The target was a metal-dependent hydrolase from Alphaproteobacteria.

Target sequence: MEGEPVGIVIRYPRIDFSKVRAHWAPNIAFAQFQNATSIIPAPVEPWLIKVLNIAMERLPAGSEQLREDMAAFIGQESQHYRQHQKFNKVIAAQGYPRLAEFEKKLADDLDAFLKNRSLKFMLAYADGFESLGAVQGGIWFERMDALIEGADPNAVAFWKWHMAEEFEHREVCFQIYHRIYSRGLWGRIWNGYFYRVYGCLYAMVHLRGFMDRMFSYLIEQDKKSMTPAEQAALDRDIKALNNFQLRVFFPQLLKNLLPWYDPGKKPTPPGLFDFLRQFEKSGPAEA

Starting minibinder sequence: MENFFDFLFKKLKKILKKLFKVFKDDDDDDDDDFEKIAKNIFNDDDDDDDDDKDKVSKVFKLFFELFAFMNFVIKISIEKFE

A model of the two together, with the target as the first chain:
Amino acid sequence: MEGEPVGIVIRYPRIDFSKVRAHWAPNIAFAQFQNATSIIPAPVEPWLIKVLNIAMERLPAGSEQLREDMAAFIGQESQHYRQHQKFNKVIAAQGYPRLAEFEKKLADDLDAFLKNRSLKFMLAYADGFESLGAVQGGIWFERMDALIEGADPNAVAFWKWHMAEEFEHREVCFQIYHRIYSRGLWGRIWNGYFYRVYGCLYAMVHLRGFMDRMFSYLIEQDKKSMTPAEQAALDRDIKALNNFQLRVFFPQLLKNLLPWYDPGKKPTPPGLFDFLRQFEKSGPAEA
Amino acid sequence: MENFFDFLFKKLKKILKKLFKVFKDDDDDDDDDFEKIAKNIFNDDDDDDDDDKDKVSKVFKLFFELFAFMNFVIKISIEKFE
Repeated sequence: MEGEPVGIVIRYPRIDFSKVRAHWAPNIAFAQFQNATSIIPAPVEPWLIKVLNIAMERLPAGSEQLREDMAAFIGQESQHYRQHQKFNKVIAAQGYPRLAEFEKKLADDLDAFLKNRSLKFMLAYADGFESLGAVQGGIWFERMDALIEGADPNAVAFWKWHMAEEFEHREVCFQIYHRIYSRGLWGRIWNGYFYRVYGCLYAMVHLRGFMDRMFSYLIEQDKKSMTPAEQAALDRDIKALNNFQLRVFFPQLLKNLLPWYDPGKKPTPPGLFDFLRQFEKSGPAEA
Repeated sequence: MENFFDFLFKKLKKILKKLFKVFKDDDDDDDDDFEKIAKNIFNDDDDDDDDDKDKVSKVFKLFFELFAFMNFVIKISIEKFE
């Protein structure tokens, strides 16, 4: 389509988190769910960069465009994890110090993958993680309006920026995995589908375990200072969030497990690239 | 009363555990840390000692189970929110 950017663009957002509250959205459960979600990219994305650097050495001849896309992906992920580290410090300082423990445990798991798992596993996991992000990119631009209405505009801009870039680079890990492992008919069936789905499921289950524990911790902390009426309102917000996830997020997530799954064929959410253009006039920020 | 997502992910976790056993030879490393991570993921009631040695047949059976599960979830998601 004419009018969309050519290739993956590295952007340097300058979003001020200093006044972002932990309860930055009217649905408190949604805000805390996103705060837990923010812990995950902080260790995963530096790990992805390491995995892609290893994969660079394994690409077959004729992969020049993919190498360019990988370099841009690495540039985007470098900005993603740095911004999440900043956001996470602001949230944790507001009475949630144990978030750092969960972040470290996840980092330790990923370091163990680097030591103990094959590149095939790590790329299948990486594609699974990126495929989750691509689903979120669509949802944040098409289905999130009710949840973000009235929310802190800095937190909303932060999440939209990251999720839009997840959509933009959605094919990179998929292409790396298939370029290396989906060779020949058997390779396309066994590695290209069955093993890929195994890696995707591994990422889903592994990361869901962290999400459940972190979200429970955040909700438990919040309830300590709440009246019974406030707790009941929070429980209603949790129920609304769960219904949204079941109706909107989870069915789309399961489509990533289909044999014809191709992230390149996902339609572009309206306004996604227009939104990203606001971050293209900044250069690298000082630390 | 467990929430519905706990039920869904418990089922996915069981399928994954069986897939892990099938694919471990394709991804076998010598380090104990891998087993610790797997234990943390699969830490629930575990009765999945399986003597089936035909990888291809087992993978097709597990993916048939996975597709049946996915179809079930999609139907429920549509019906609940109509």

All structures and binding outcomes here were predicted by computation, and none is an experimental finding.

## Trial 1

The binder received tyrosine in place of Phe5, phenylalanine in place of Leu19 and glutamate in place of Lys55. Bottom line: poorer predicted binding than the starting design, which remained the reference. In helix 1, Tyr5 hydrogen-bonded to the backbone of target Asn242 but gave up target Arg208, Gln245 and Phe250. Phe19 sat more closely against target Tyr198 and Leu201, and position 55 stayed free. The losses at position 5 may have outweighed the gains.

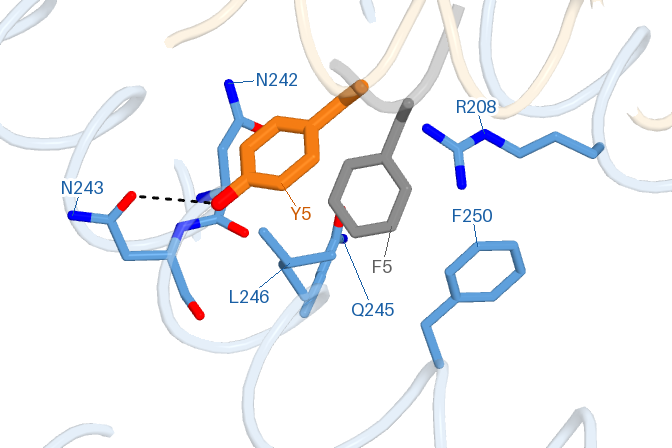
Tyrosine in place of Phe5 near target Arg208, Asn242 and Phe250, with the old side chain gray, the new one orange and target residues blue. The close-ups each come from a single predicted structure, whose polar contacts are dashed; the text goes by what most predictions agree on, which may be fewer bonds.

## Trial 2

Consider tryptophan in place of Phe23, histidine in place of Asp26 and tyrosine in place of Asp27. Predicted affinity fell far below the reference, with no reliable placement of the binder. Phe23 had nestled among target Trp190, Phe194, Tyr195 and Tyr198. In the following loop, Asp26 had hydrogen-bonded to target Trp190, and Asp27 had formed a salt bridge with target Arg117. Crowding or lost polar bonds could have been responsible.

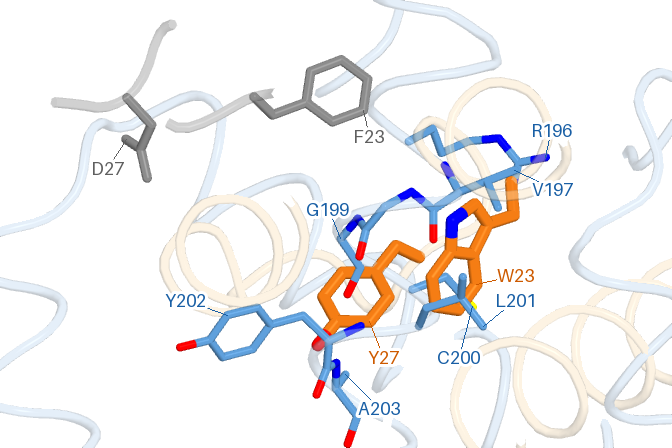
Tyrosine in place of Asp27 and tryptophan in place of Phe23, laid onto the earlier pose near target Tyr198, Leu201 and Tyr202.

## Trial 3

With serine in place of Asn3, tryptophan in place of Phe9 and threonine in place of Val59, the modelled complex was more stable, and it became the reference. Trp9 kept phenylalanine's contacts with target Met204, Arg208 and Phe250 and added Val205 and Leu253. Thr59 touched target Trp190 and Phe194 as valine had, while Ser3 only grazed target Asn242. The larger ring plausibly covered more hydrophobic surface, though its effect was not isolated.

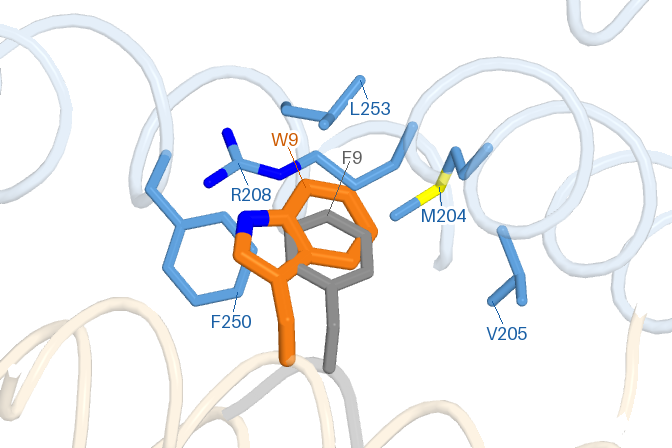
Tryptophan in place of Phe9, with target Met204, Val205, Arg208, Phe250 and Leu253.

## Trial 4

The variant with leucine in place of Lys13 and leucine in place of Phe63 was predicted to bind far less tightly than the reference. Its position on the target was uncertain. Lys13 had rested against target Val205, and Phe63, in helix 3, against target Tyr193, Phe194 and Val197. Leucine may have substituted poorly for a ring among those aromatics, but either swap could have mattered.

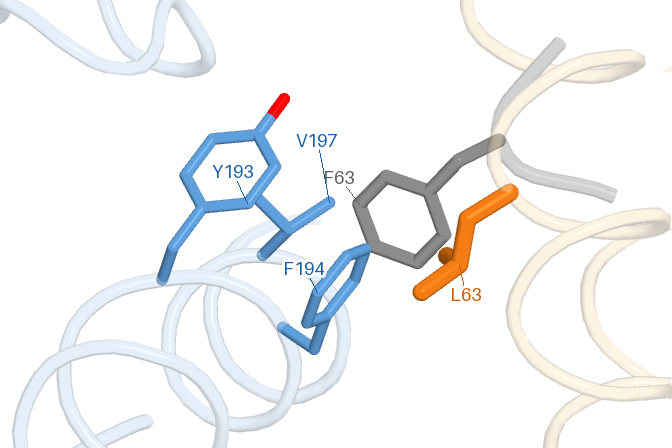
Leucine in place of Phe63, with target Tyr193, Phe194 and Val197.

## Trial 5

Valine in place of Leu12 hurt predicted binding. From helix 1, leucine had reached target Leu201, Phe250 and Leu254, whereas valine only brushed Leu201, Val205 and Phe250. One carbon shorter, it probably left this hydrophobic patch underfilled.

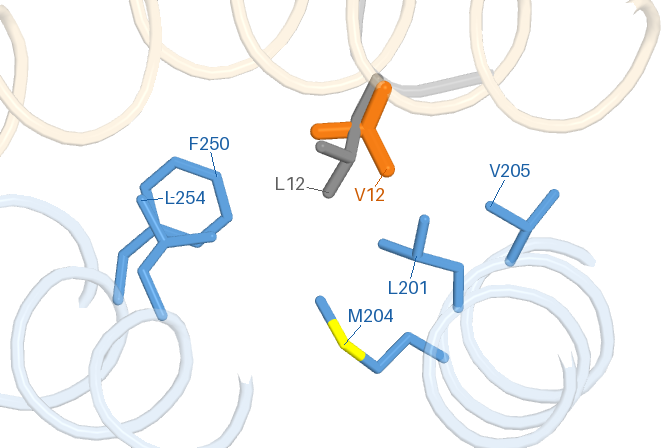
Valine in place of Leu12, with target Leu201, Val205, Phe250 and Leu254.

## Trial 6

Glutamine in place of Trp9, together with methionine in place of Lys13, sharply reduced predicted affinity. No dependable binding arrangement emerged. A smaller, polar side chain seemed ill suited to the surface tryptophan had covered, including target Met204, Phe250 and Leu253. However, Lys13 had also been replaced in trial 4, so its loss could have contributed both times.

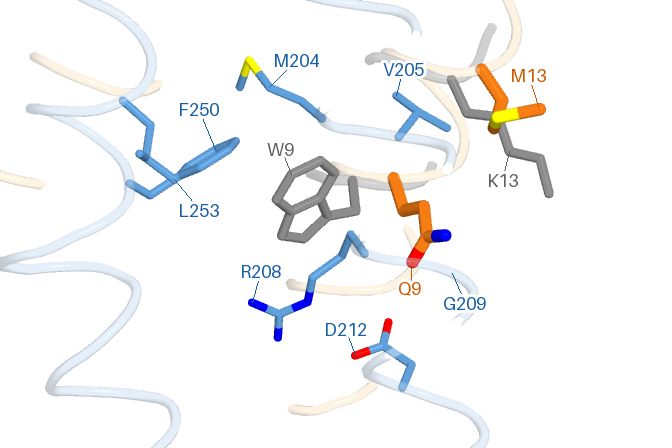
Glutamine in place of Trp9 and methionine in place of Lys13, with target Met204, Val205, Arg208 and Phe250.

## Trial 7

This trial put lysine in place of Asp26, glutamine in place of Leu66 and histidine in place of Phe69. The result was much poorer predicted binding. Asp26 had engaged target Trp190 and Tyr195, Leu66 target Leu257, and Phe69 target Phe250 and Leu254. None of the replacements held a steady contact. The binder shifted, and its Asp6 lost a salt bridge to target Arg208. Reversing the loop charge and making helix 3 more polar may both have been costly.

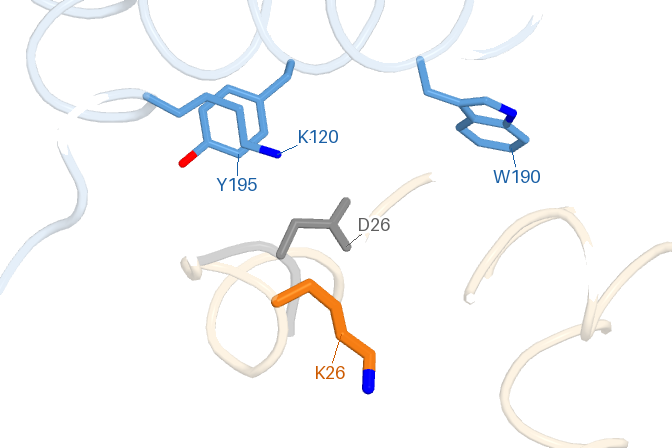
Lysine in place of Asp26, with target Lys120, Trp190 and Tyr195.

## Trial 8

With methionine in place of Ile74, predicted affinity rose, and the variant became the reference. Isoleucine in helix 3 had only skimmed target Pro251 and Lys255, while methionine settled against both. Its longer, flexible chain probably bridged the gap to the proline ring and the lysine's hydrocarbon stem.

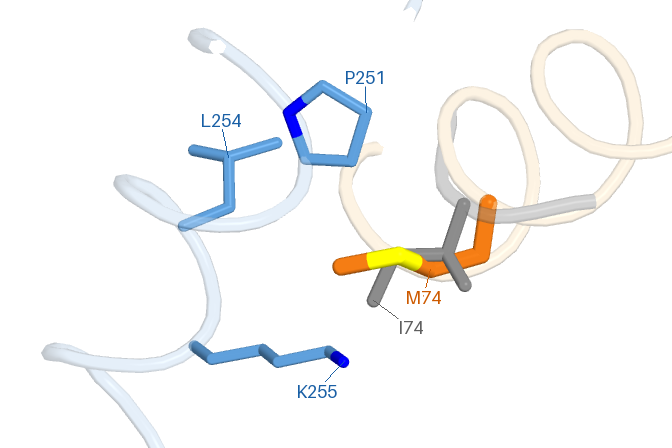
Methionine in place of Ile74, with target Pro251, Leu254 and Lys255.

## Trial 9

With phenylalanine in place of Leu12, the modelled complex was far less stable, and the binder could not be placed with confidence. Leucine had fitted against target Leu201 and Phe250, where a rigid ring was probably too bulky. Alongside trial 5, this suggested a narrow tolerance for size.

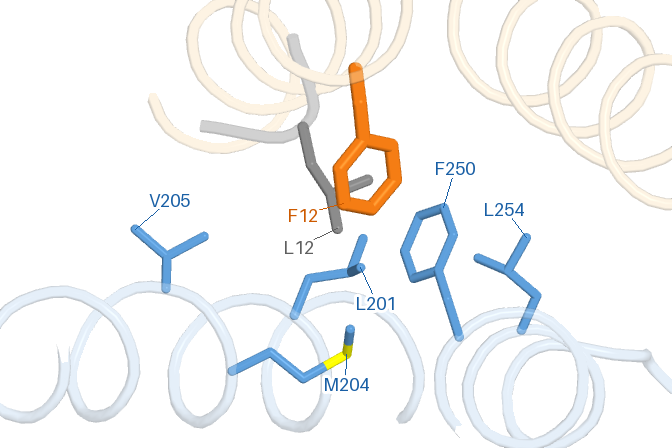
Phenylalanine in place of Leu12, with target Leu201, Met204 and Phe250.

## Trial 10

The variant with valine in place of Leu12 and serine in place of Asp27 was expected to bind less tightly than the reference. Val12 kept target Phe250 but lost Leu201. Position 27 traded a faint contact with target Lys120 for one with Ser118. Given trial 5, valine alone could have accounted for the decline.

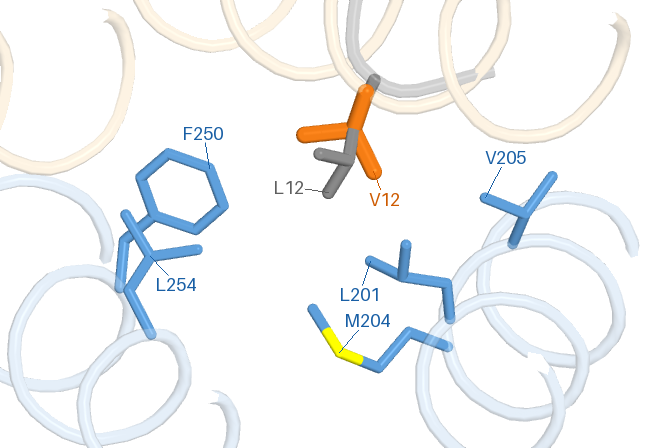
Valine in place of Leu12, with target Leu201, Val205 and Phe250.

## Trial 11

Leucine in place of Phe5, proline in place of Phe20 and isoleucine in place of Met74 together hurt predicted binding. Leu5 gained target Asn242 but lost Arg208. Pro20 gave up target Tyr198 and, lacking a backbone amide hydrogen, may have strained helix 1. Ile74 loosened the contact with target Pro251 and Lys255, undoing trial 8.

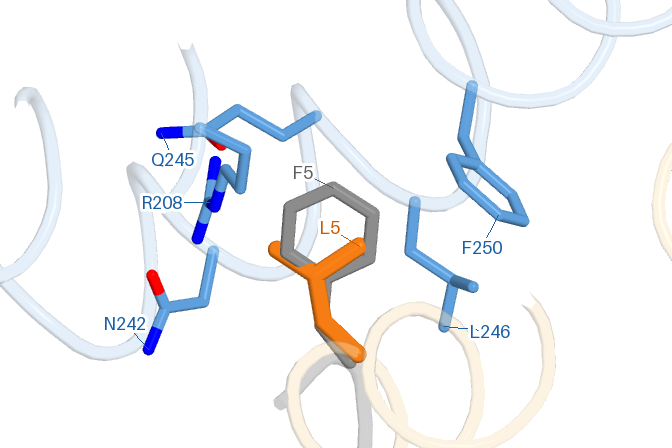
Leucine in place of Phe5, with target Arg208, Asn242, Leu246 and Phe250.

## Trial 12

Histidine in place of Leu8 reduced predicted affinity. It kept leucine's contact with target Phe250 and added Leu246, but binder Trp9 lost target Val205 and binder Phe69 lost target Leu254. A polar ring probably suited this greasy surface poorly and unsettled nearby packing.

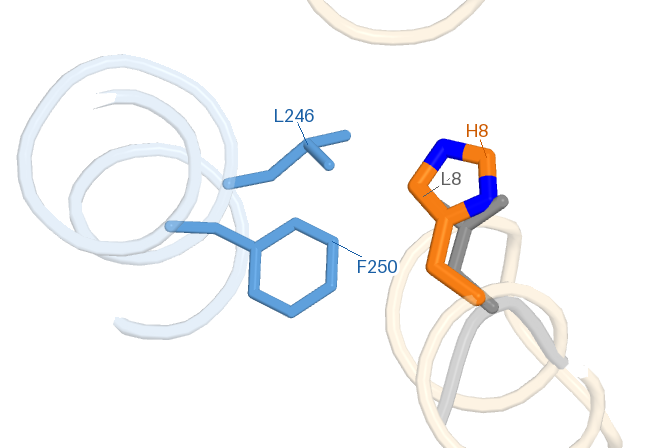
Histidine in place of Leu8, with target Leu246 and Phe250.

## Trial 13

This trial put isoleucine in place of Phe20 and isoleucine in place of Met70. Bottom line: improved predicted binding, and a new reference. Ile20 reached target Tyr202 as well as Tyr198, the only partner phenylalanine had retained. Ile70 kept methionine's contacts with target Leu254, Leu257 and Leu258, and binder Phe67 picked up target Pro259. The branched chains may have fitted more snugly, but neither could be credited alone.

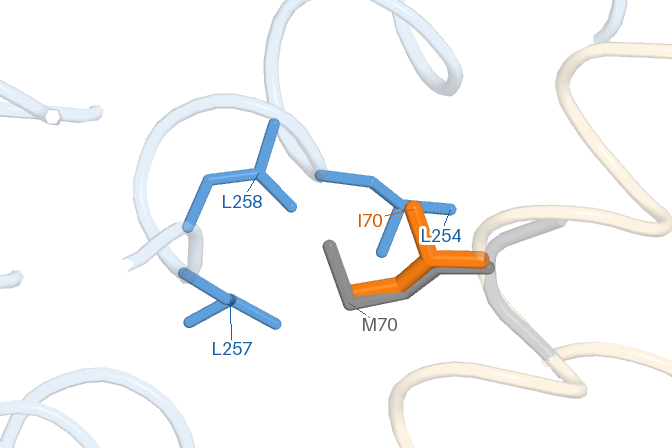
Isoleucine in place of Met70, with target Leu254, Leu257 and Leu258.

## Trial 14

Consider isoleucine in place of Asp31 and leucine in place of Lys53. Predicted affinity was about unchanged, and the reference was kept. In the loop, Ile31 leaned on target Arg183, where aspartate had grazed target Asn191. Position 53 had no lasting target contact either way. Extra hydrophobicity at these peripheral sites apparently offered little.

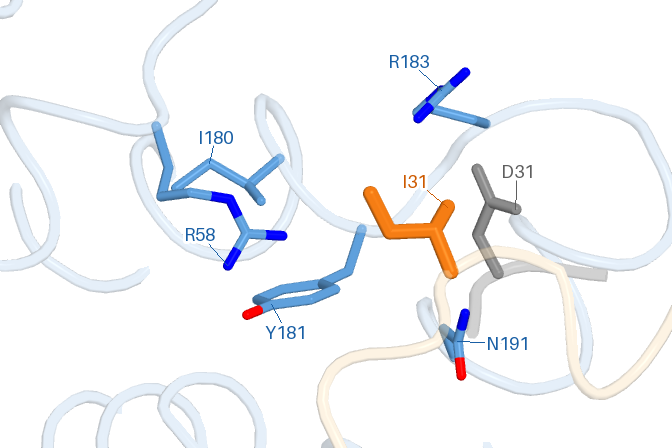
Isoleucine in place of Asp31, with target Tyr181, Arg183 and Asn191.

## Trial 15

With glutamate in place of Asp6, alanine in place of Phe69 and isoleucine in place of Phe81, the modelled complex was much less stable. Glu6 kept the negative charge but not the salt bridge to target Arg208. Ala69 lost target Phe250 and Leu254, and Ile81 lost target Arg247. Any of these losses could have contributed.

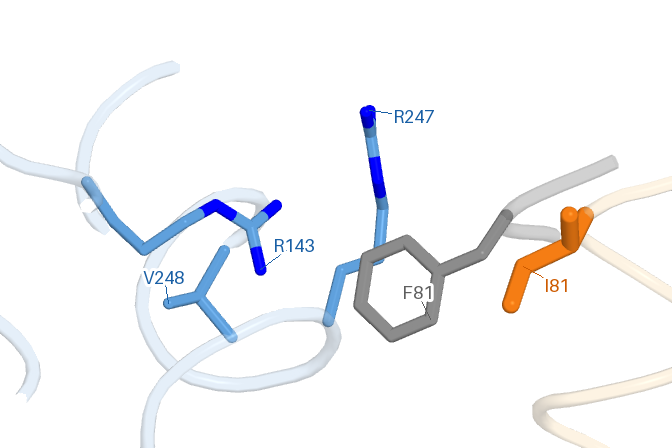
Isoleucine in place of Phe81, with target Arg143, Arg247 and Val248.

## What the predictions favored

The best design came from trial 13 and was predicted to bind far better than the start. It carried Ser3, Trp9, Ile20, Thr59, Ile70 and Met74.

Final sequence: MESFFDFLWKKLKKILKKLIKVFKDDDDDDDDDFEKIAKNIFNDDDDDDDDDKDKVSKTFKLFFELFAFINFVMKISIEKFE

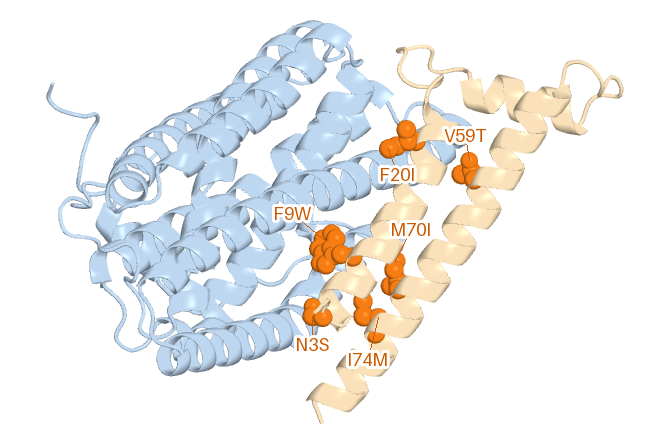
The whole final complex, with the target pale blue, the binder pale orange and side chains that differ from the start as orange spheres.

The predictions favored a broad hydrophobic face built from binder helices 1 and 3. Single swaps gave the firmest evidence: leucine at 12 against target Leu201 and Phe250, leucine at 8 against Phe250, and a long methionine at 74 reaching Pro251 and Lys255.

Combined swaps gave more tentative support to tryptophan at 9, isoleucine at 20 and 70, and lysine at 13. They also pointed to keeping phenylalanine at binder positions 5 and 69 near target Phe250, and at 23 and 63 near target Phe194. At the edges, binder Asp6 and Asp27 formed salt bridges with target Arg208 and Arg117, and binder Asp26 hydrogen-bonded to target Trp190.

The predictions argued against shrinking or enlarging Leu12 and against polar side chains at binder position 8. Less certainly, they disfavored polar residues at 9, 66 and 69, proline within helix 1, and replacing the aspartates that bonded to the target.